Student: A phenylalanine in a target loop stands out at this site, in the company of several glutamates. The target is a transmembrane protein from Pithoviruses, possibly just one domain: MSCGPKPTATLSQARELAYKLGINLEFISLQEWRKAIETELEHWETVRCSLLSASMIARDHIEEFPNYYEELEKMEDRLRKQWN

The starting binder is a nanobody, numbered sequentially along its chain: EVQLVESGGGLVQPGGSLRLSCAASGRTDSLKLMAWFRQAPGQEREFVAGITVIGGRTLYADSVRGRFTNSRDNSKNTLYLQMNSLRAEDTAVYYCAAIEGSFLINGRRPSNYDYWGQGTLVTVSS

Predicted complex (target, then binder):
Amino acid sequence: MSCGPKPTATLSQARELAYKLGINLEFISLQEWRKAIETELEHWETVRCSLLSASMIARDHIEEFPNYYEELEKMEDRLRKQWN
Amino acid sequence: EVQLVESGGGLVQPGGSLRLSCAASGRTDSLKLMAWFRQAPGQEREFVAGITVIGGRTLYADSVRGRFTNSRDNSKNTLYLQMNSLRAEDTAVYYCAAIEGSFLINGRRPSNYDYWGQGTLVTVSS
Repeated sequence: MSCGPKPTATLSQARELAYKLGINLEFISLQEWRKAIETELEHWETVRCSLLSASMIARDHIEEFPNYYEELEKMEDRLRKQWN
Repeated sequence: EVQLVESGGGLVQPGGSLRLSCAASGRTDSLKLMAWFRQAPGQEREFVAGITVIGGRTLYADSVRGRFTNSRDNSKNTLYLQMNSLRAEDTAVYYCAAIEGSFLINGRRPSNYDYWGQGTLVTVSS
């Protein structure tokens, strides 16, 4: 299970992924969508070197909770402060 | 099964305000998106405003942005539309609608909505 270096997701790639996945970028912004994808790319080997798989995970989280990544960031910020 | 019941319509002068309510009942835990549509005589049903059930993210038609505010009370499963600076062209039957399943589809398209209320009439006239 050896992936190359973790990629980033460009705004252009995020837009194309939204199109491929049938995502309507009216209730979430392109920038929020791109950030969600990049959050899941932190698990690059777990998604088996697949940008599409990372994006599908991001879509699944957002579909359940539109504010998922906002809340995740808040939770992680609290934990970092607690242990630093 | 979900039932949507609108209320709050009526007659109002131009420049006036009204607040519409849409009470949702039944199996509401699967709802993802709620919206207001309106239909004037001889016109097709048009999108007015939408809101995600979780997170409260809103979307407005250009014709109402800045005048109408869509909001939701999660504890009462009730959708509100505050309509300010009303104009004659706002005269229509207003419908509450809801999507089950996903808010990531085109929320401006009436055919994507699973549940509809009976409508409430708003008349803006001198």

How does it sit?

Tutor: All structures and outcomes here are computed, with no affinity ever measured. That phenylalanine, target Phe27, touches all three binder CDRs. CDR2 also reaches target Phe65 and Pro66, while CDR3 meets target Ile23, Asn24, Glu26 and the helical Ile62 and Glu63.

Student: What does p.Leu33Glu + p.Asn106Ala, in CDR1 and CDR3, do?

Tutor: Predicted binding is far weaker. Binder Leu33 originally rests on target Phe27, and binder Asn106 only grazes target Asn24 and Glu26. The variant has no reliable placement. A charge beside the aromatic ring may be costly, but the substitutions are not separated.

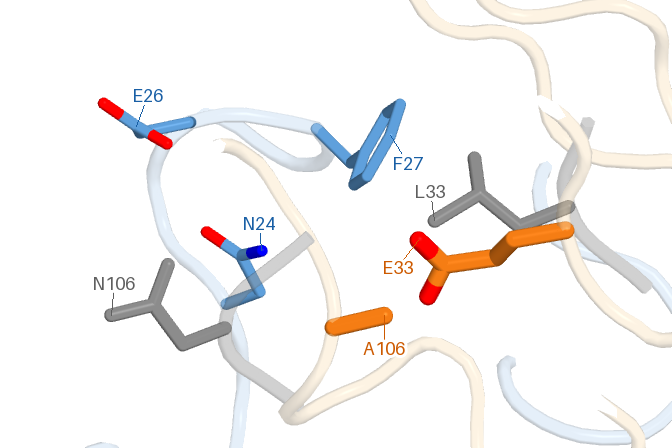
The p.Leu33Glu + p.Asn106Ala sites, old side chains gray and new ones orange, with target Asn24, Glu26 and Phe27 in blue. Here and below, any dashes link polar atoms that lie close in one sampled model; the description keeps to bonds found in a majority of the models.

Student: And p.Gly107Ala, in CDR3?

Tutor: The modelled interface improves, making this the current lead. Glycine has no consistent contact, whereas alanine touches target Phe27 and hydrogen-bonds through its backbone to target Glu26. The methyl group probably adds nonpolar contact and may steady the loop.

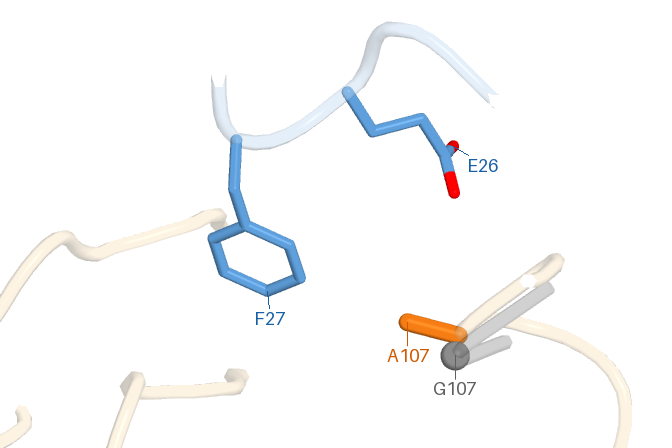
Binder p.Gly107Ala with target Glu26 and Phe27.

Student: What about p.Phe103Tyr, in the same loop?

Tutor: It is more likely to bind, by the model, and joins Ala107 in the current lead. The ring gives up target Phe27 and Ile62, keeps Glu63 and Pro66, and a backbone hydrogen bond to Glu63 appears. Binder Lys32 gains a salt bridge to that glutamate, binder Arg57 shifts from target Pro66 to Ile28, and binder Arg108 leans on target Glu26. The benefit may come from this resettling rather than a bond made by the hydroxyl.

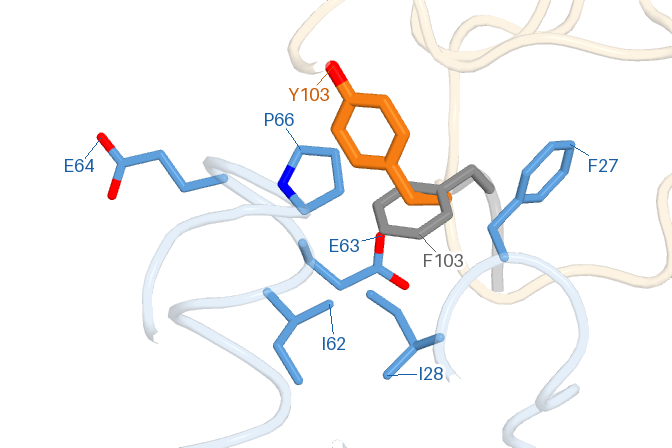
Binder p.Phe103Tyr with target Phe27, Ile62, Glu63 and Pro66.

Student: How does p.Leu59Thr fare in CDR2?

Tutor: Predicted binding is weaker. Threonine retains leucine's contacts with target Glu26 and Phe27 and adds a hydrogen bond to Glu26. Despite some gains elsewhere, binder Lys32 and Tyr103 each lose a hydrogen bond to target Glu63. A larger nonpolar side chain seems to suit this spot better.

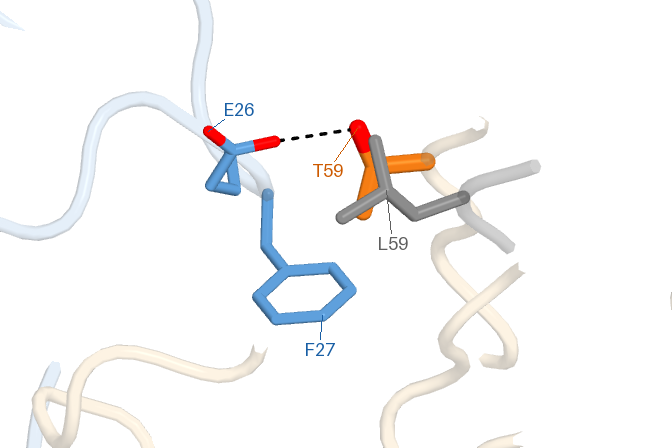
Binder p.Leu59Thr with target Glu26 and Phe27.

Student: What happens with p.Leu104Ala + p.Arg108Ser, both in CDR3?

Tutor: The modelled interface deteriorates sharply. In the current lead, Leu104 nestles against target Ile23, Ile28, Ile62 and Glu63, its backbone bonded to that of target Asn24. Binder Arg108 forms a salt bridge with target Glu26. With both shortened, no dependable binding arrangement emerges, and either loss could be responsible.

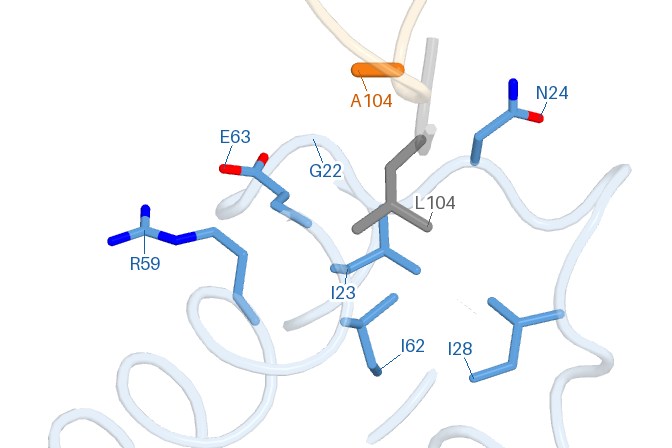
The p.Leu104Ala substitution with target Ile23, Asn24, Ile28, Ile62 and Glu63.

Student: And p.Gly50Ile + p.Leu104His, in CDR2 and CDR3?

Tutor: That variant is much less likely to bind, by the model. Binder Ile50 presses on target Phe27, which glycine hardly reaches, while binder Arg57 loses its packing there. His104 hydrogen-bonds to target Gly22 and Glu63 but abandons Ile28, Ile62 and the Asn24 backbone bond. Crowding at the ring or polarity among the isoleucines could explain it.

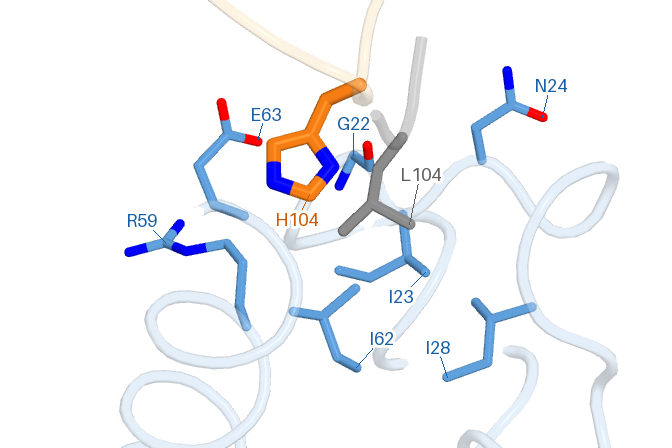
The p.Leu104His substitution with target Gly22, Ile23, Arg59 and Glu63.

Student: What does p.Arg57Ile do in CDR2?

Tutor: It makes predicted binding far weaker. Arginine forms salt bridges with target Glu32 and Glu70 and a hydrogen bond to the Phe27 backbone. Isoleucine offers only nonpolar contact with target Phe27 and Pro66, and binder Leu104 also loses its backbone bond. This acidic patch appears to need a long, positive side chain.

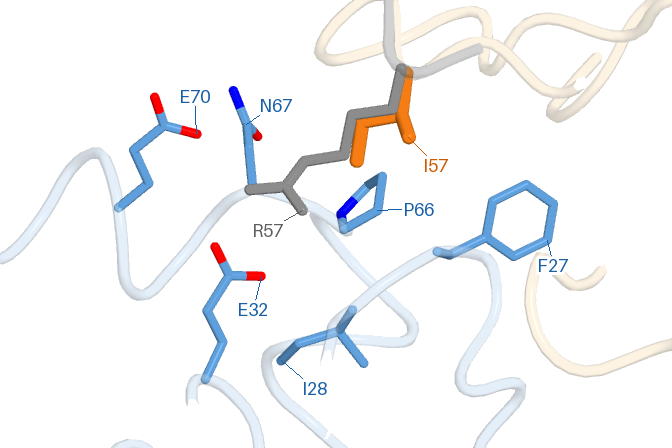
Binder p.Arg57Ile with target Phe27, Glu32, Pro66 and Glu70.

Student: How about p.Leu104Ile alone?

Tutor: By the model, binding becomes much less likely. Isoleucine keeps target Ile23 and Glu63 but loses Ile28, Ile62 and the Asn24 backbone bond. Binder Lys32's salt bridge goes too. The two side chains are isomers, so shape is the likely cause: branching next to the backbone may fit poorly here.

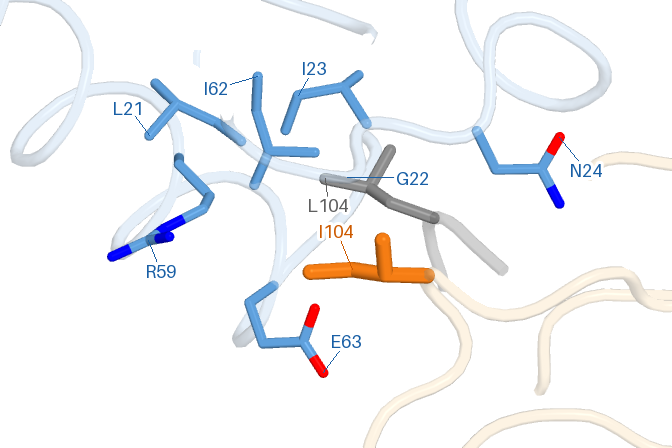
Binder p.Leu104Ile with target Ile23, Asn24, Ile62 and Glu63.

Student: And with a CDR2 change, as p.Thr52Leu + p.Leu104Ile?

Tutor: The modelled interface deteriorates greatly. Binder Thr52 lies against target Phe27 and Pro66 in the current lead, but this variant finds no trustworthy position. Ile104 is already damaging alone, so we learn little about Leu52 except that it offers no rescue.

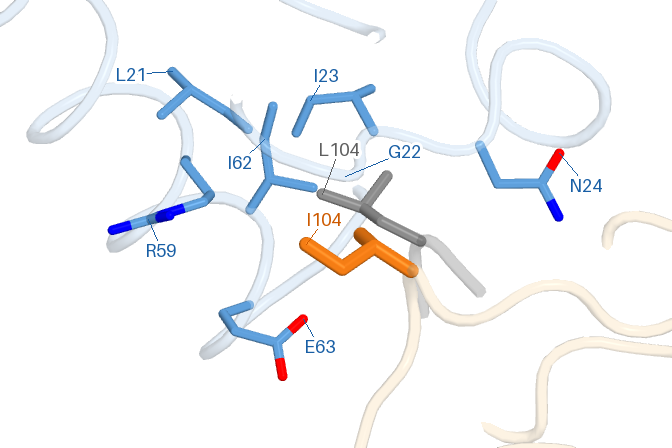
The p.Leu104Ile substitution of this pair with target Ile23, Asn24 and Ile62.

Student: What comes of p.Tyr103Leu?

Tutor: Much weaker predicted binding. Leucine retains target Pro66 and the backbone bond to Glu63, but no longer lies against that glutamate. Binder Lys32's salt bridge and Leu104's backbone bond disappear. A broad aromatic ring, whether phenylalanine or tyrosine, probably supports CDR3 better.

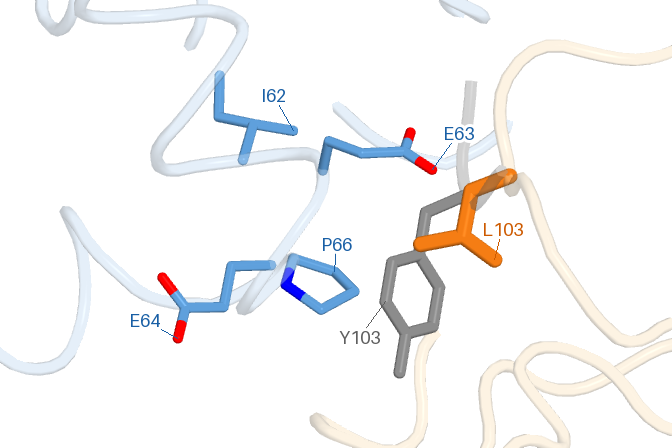
Binder p.Tyr103Leu with target Glu63 and Pro66.

Student: And p.Ser111Glu, further along CDR3?

Tutor: Predicted binding is essentially unchanged, so the current lead stands. Neither residue makes lasting contact with the target, which presumably explains why the charge is tolerated.

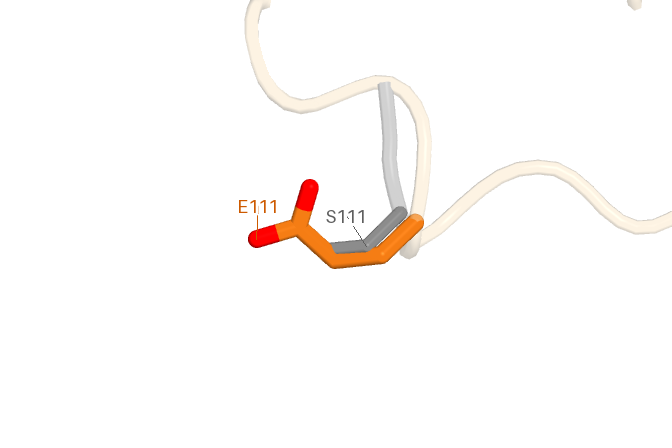
Binder p.Ser111Glu, with no target residue near enough to draw.

Student: What about p.Leu33Ile + p.Ile54Leu, in CDR1 and CDR2?

Tutor: Predicted binding is stronger, and both enter the current lead. Binder residue 33 stays on target Phe27, residue 54 keeps target Phe65 but releases Pro66, and binder Arg57 gains a hydrogen bond to target Asn67. The nonpolar fit may be subtly better, though neither substitution can be credited alone.

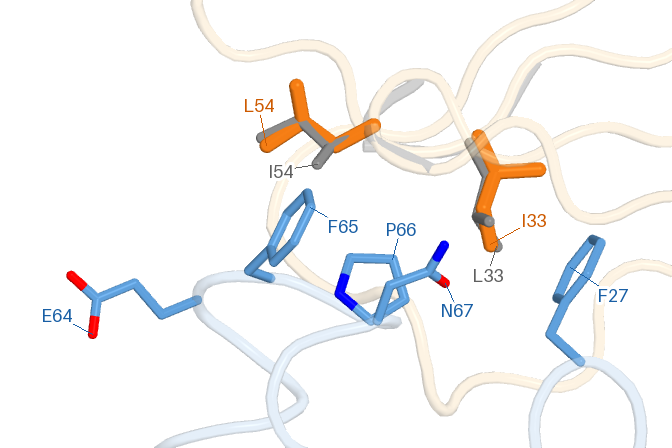
Binder p.Leu33Ile + p.Ile54Leu with target Phe27, Phe65, Pro66 and Asn67.

Student: How does p.Gly55His do in CDR2?

Tutor: The modelled interface deteriorates severely. Glycine only brushes target Phe65 and Asn67, while histidine touches Pro66 and hydrogen-bonds to Asn67. However, binder Thr52 loses target Pro66, binder Arg57 loses target Ile28, and binder Lys32 loses its bond to the target Glu63 backbone. The turn may need glycine's small size or flexibility.

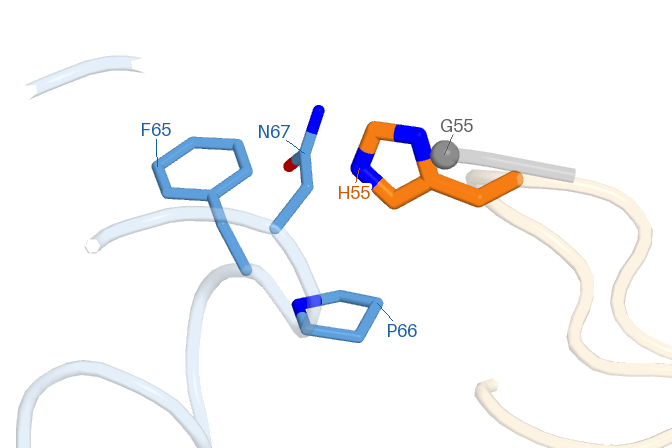
Binder p.Gly55His with target Phe65, Pro66 and Asn67.

Student: And p.Ile51Val + p.Ser102Gly, in CDR2 and CDR3?

Tutor: It is less likely to bind, by the model. Binder residue 51 scarcely meets target Phe27 either way, but Gly102 lacks serine's hydrogen bond to target Glu63. Binder Arg57 and Leu104 also lose target Ile28. The missing hydroxyl is a plausible cause, though it is not isolated.

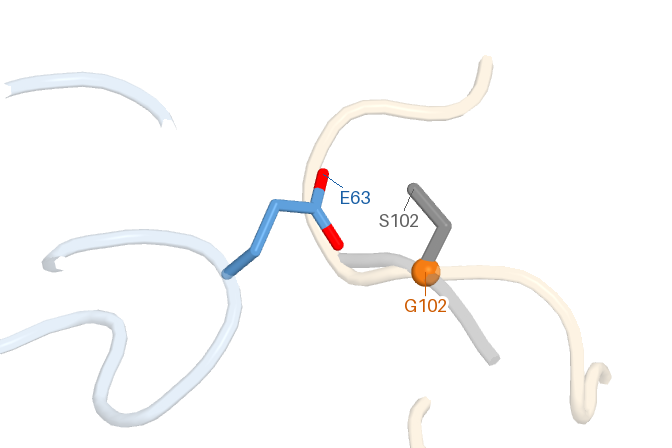
The p.Ser102Gly substitution with target Glu63.

Student: What does p.Gly101Ala do in CDR3?

Tutor: Predicted binding stays about level, and it is not retained. Glycine skims target Glu63 and alanine makes no steady contact, so little seems at stake.

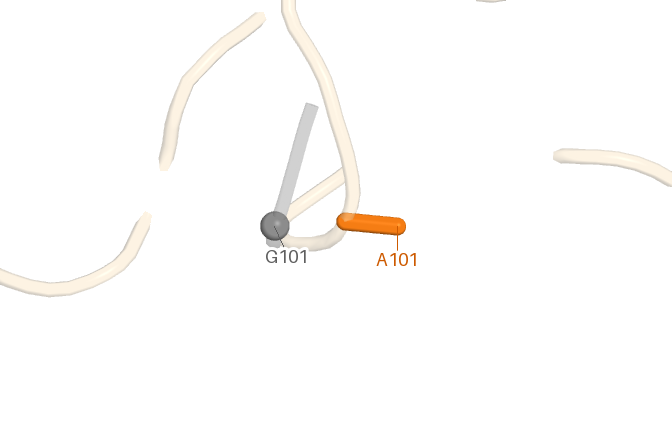
Binder p.Gly101Ala, with no target residue close enough to show.

Student: And p.Thr58Gln + p.Glu100Asp, in CDR2 and CDR3?

Tutor: The modelled interface holds roughly steady, leaving the current lead in place. Before and after, binder residue 58 only grazes target Phe27 and residue 100 has no persistent contact.

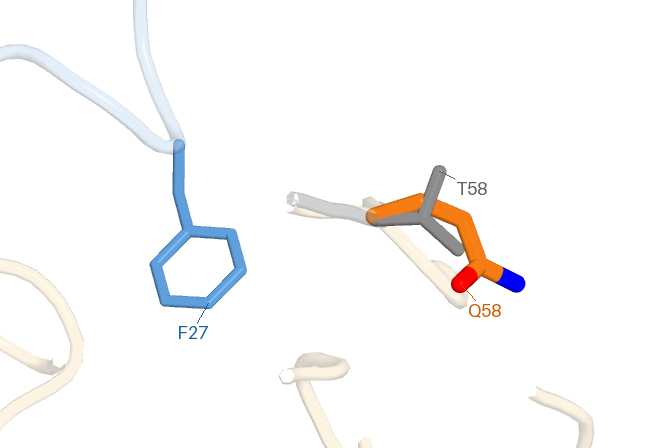
The p.Thr58Gln substitution with target Phe27.

Student: Which design comes out best overall?

Tutor: The one carrying p.Leu33Ile + p.Ile54Leu + p.Phe103Tyr + p.Gly107Ala. Its predicted binding is far stronger than the starting design's, with moderate confidence in the interface. Its sequence is: EVQLVESGGGLVQPGGSLRLSCAASGRTDSLKIMAWFRQAPGQEREFVAGITVLGGRTLYADSVRGRFTNSRDNSKNTLYLQMNSLRAEDTAVYYCAAIEGSYLINARRPSNYDYWGQGTLVTVSS

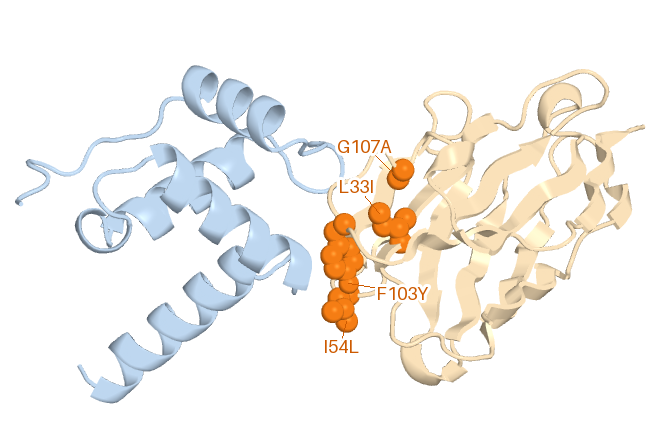
The final complex, target pale blue and binder pale orange, with side chains that differ from the start as orange spheres.

Student: So what does this target want?

Tutor: The predictions favor close packing around target Phe27, from binder Ile33, Thr52, Leu59 and Ala107, with Leu54 on target Phe65. They favor leucine specifically at binder 104, among the target's isoleucines, and an aromatic at 103, preferably tyrosine, against target Glu63 and Pro66. The target's glutamates take positive or hydrogen-bonding partners: Arg57 for Glu32 and Glu70, Lys32 and Ser102 for Glu63, and Arg108 for Glu26.

They argue against removing Arg57's charge, reshaping Leu104, losing the ring at 103, putting threonine at 59 or adding bulk at Gly55. A new hydrogen bond is no predicted gain in itself when established contacts are lost along the way.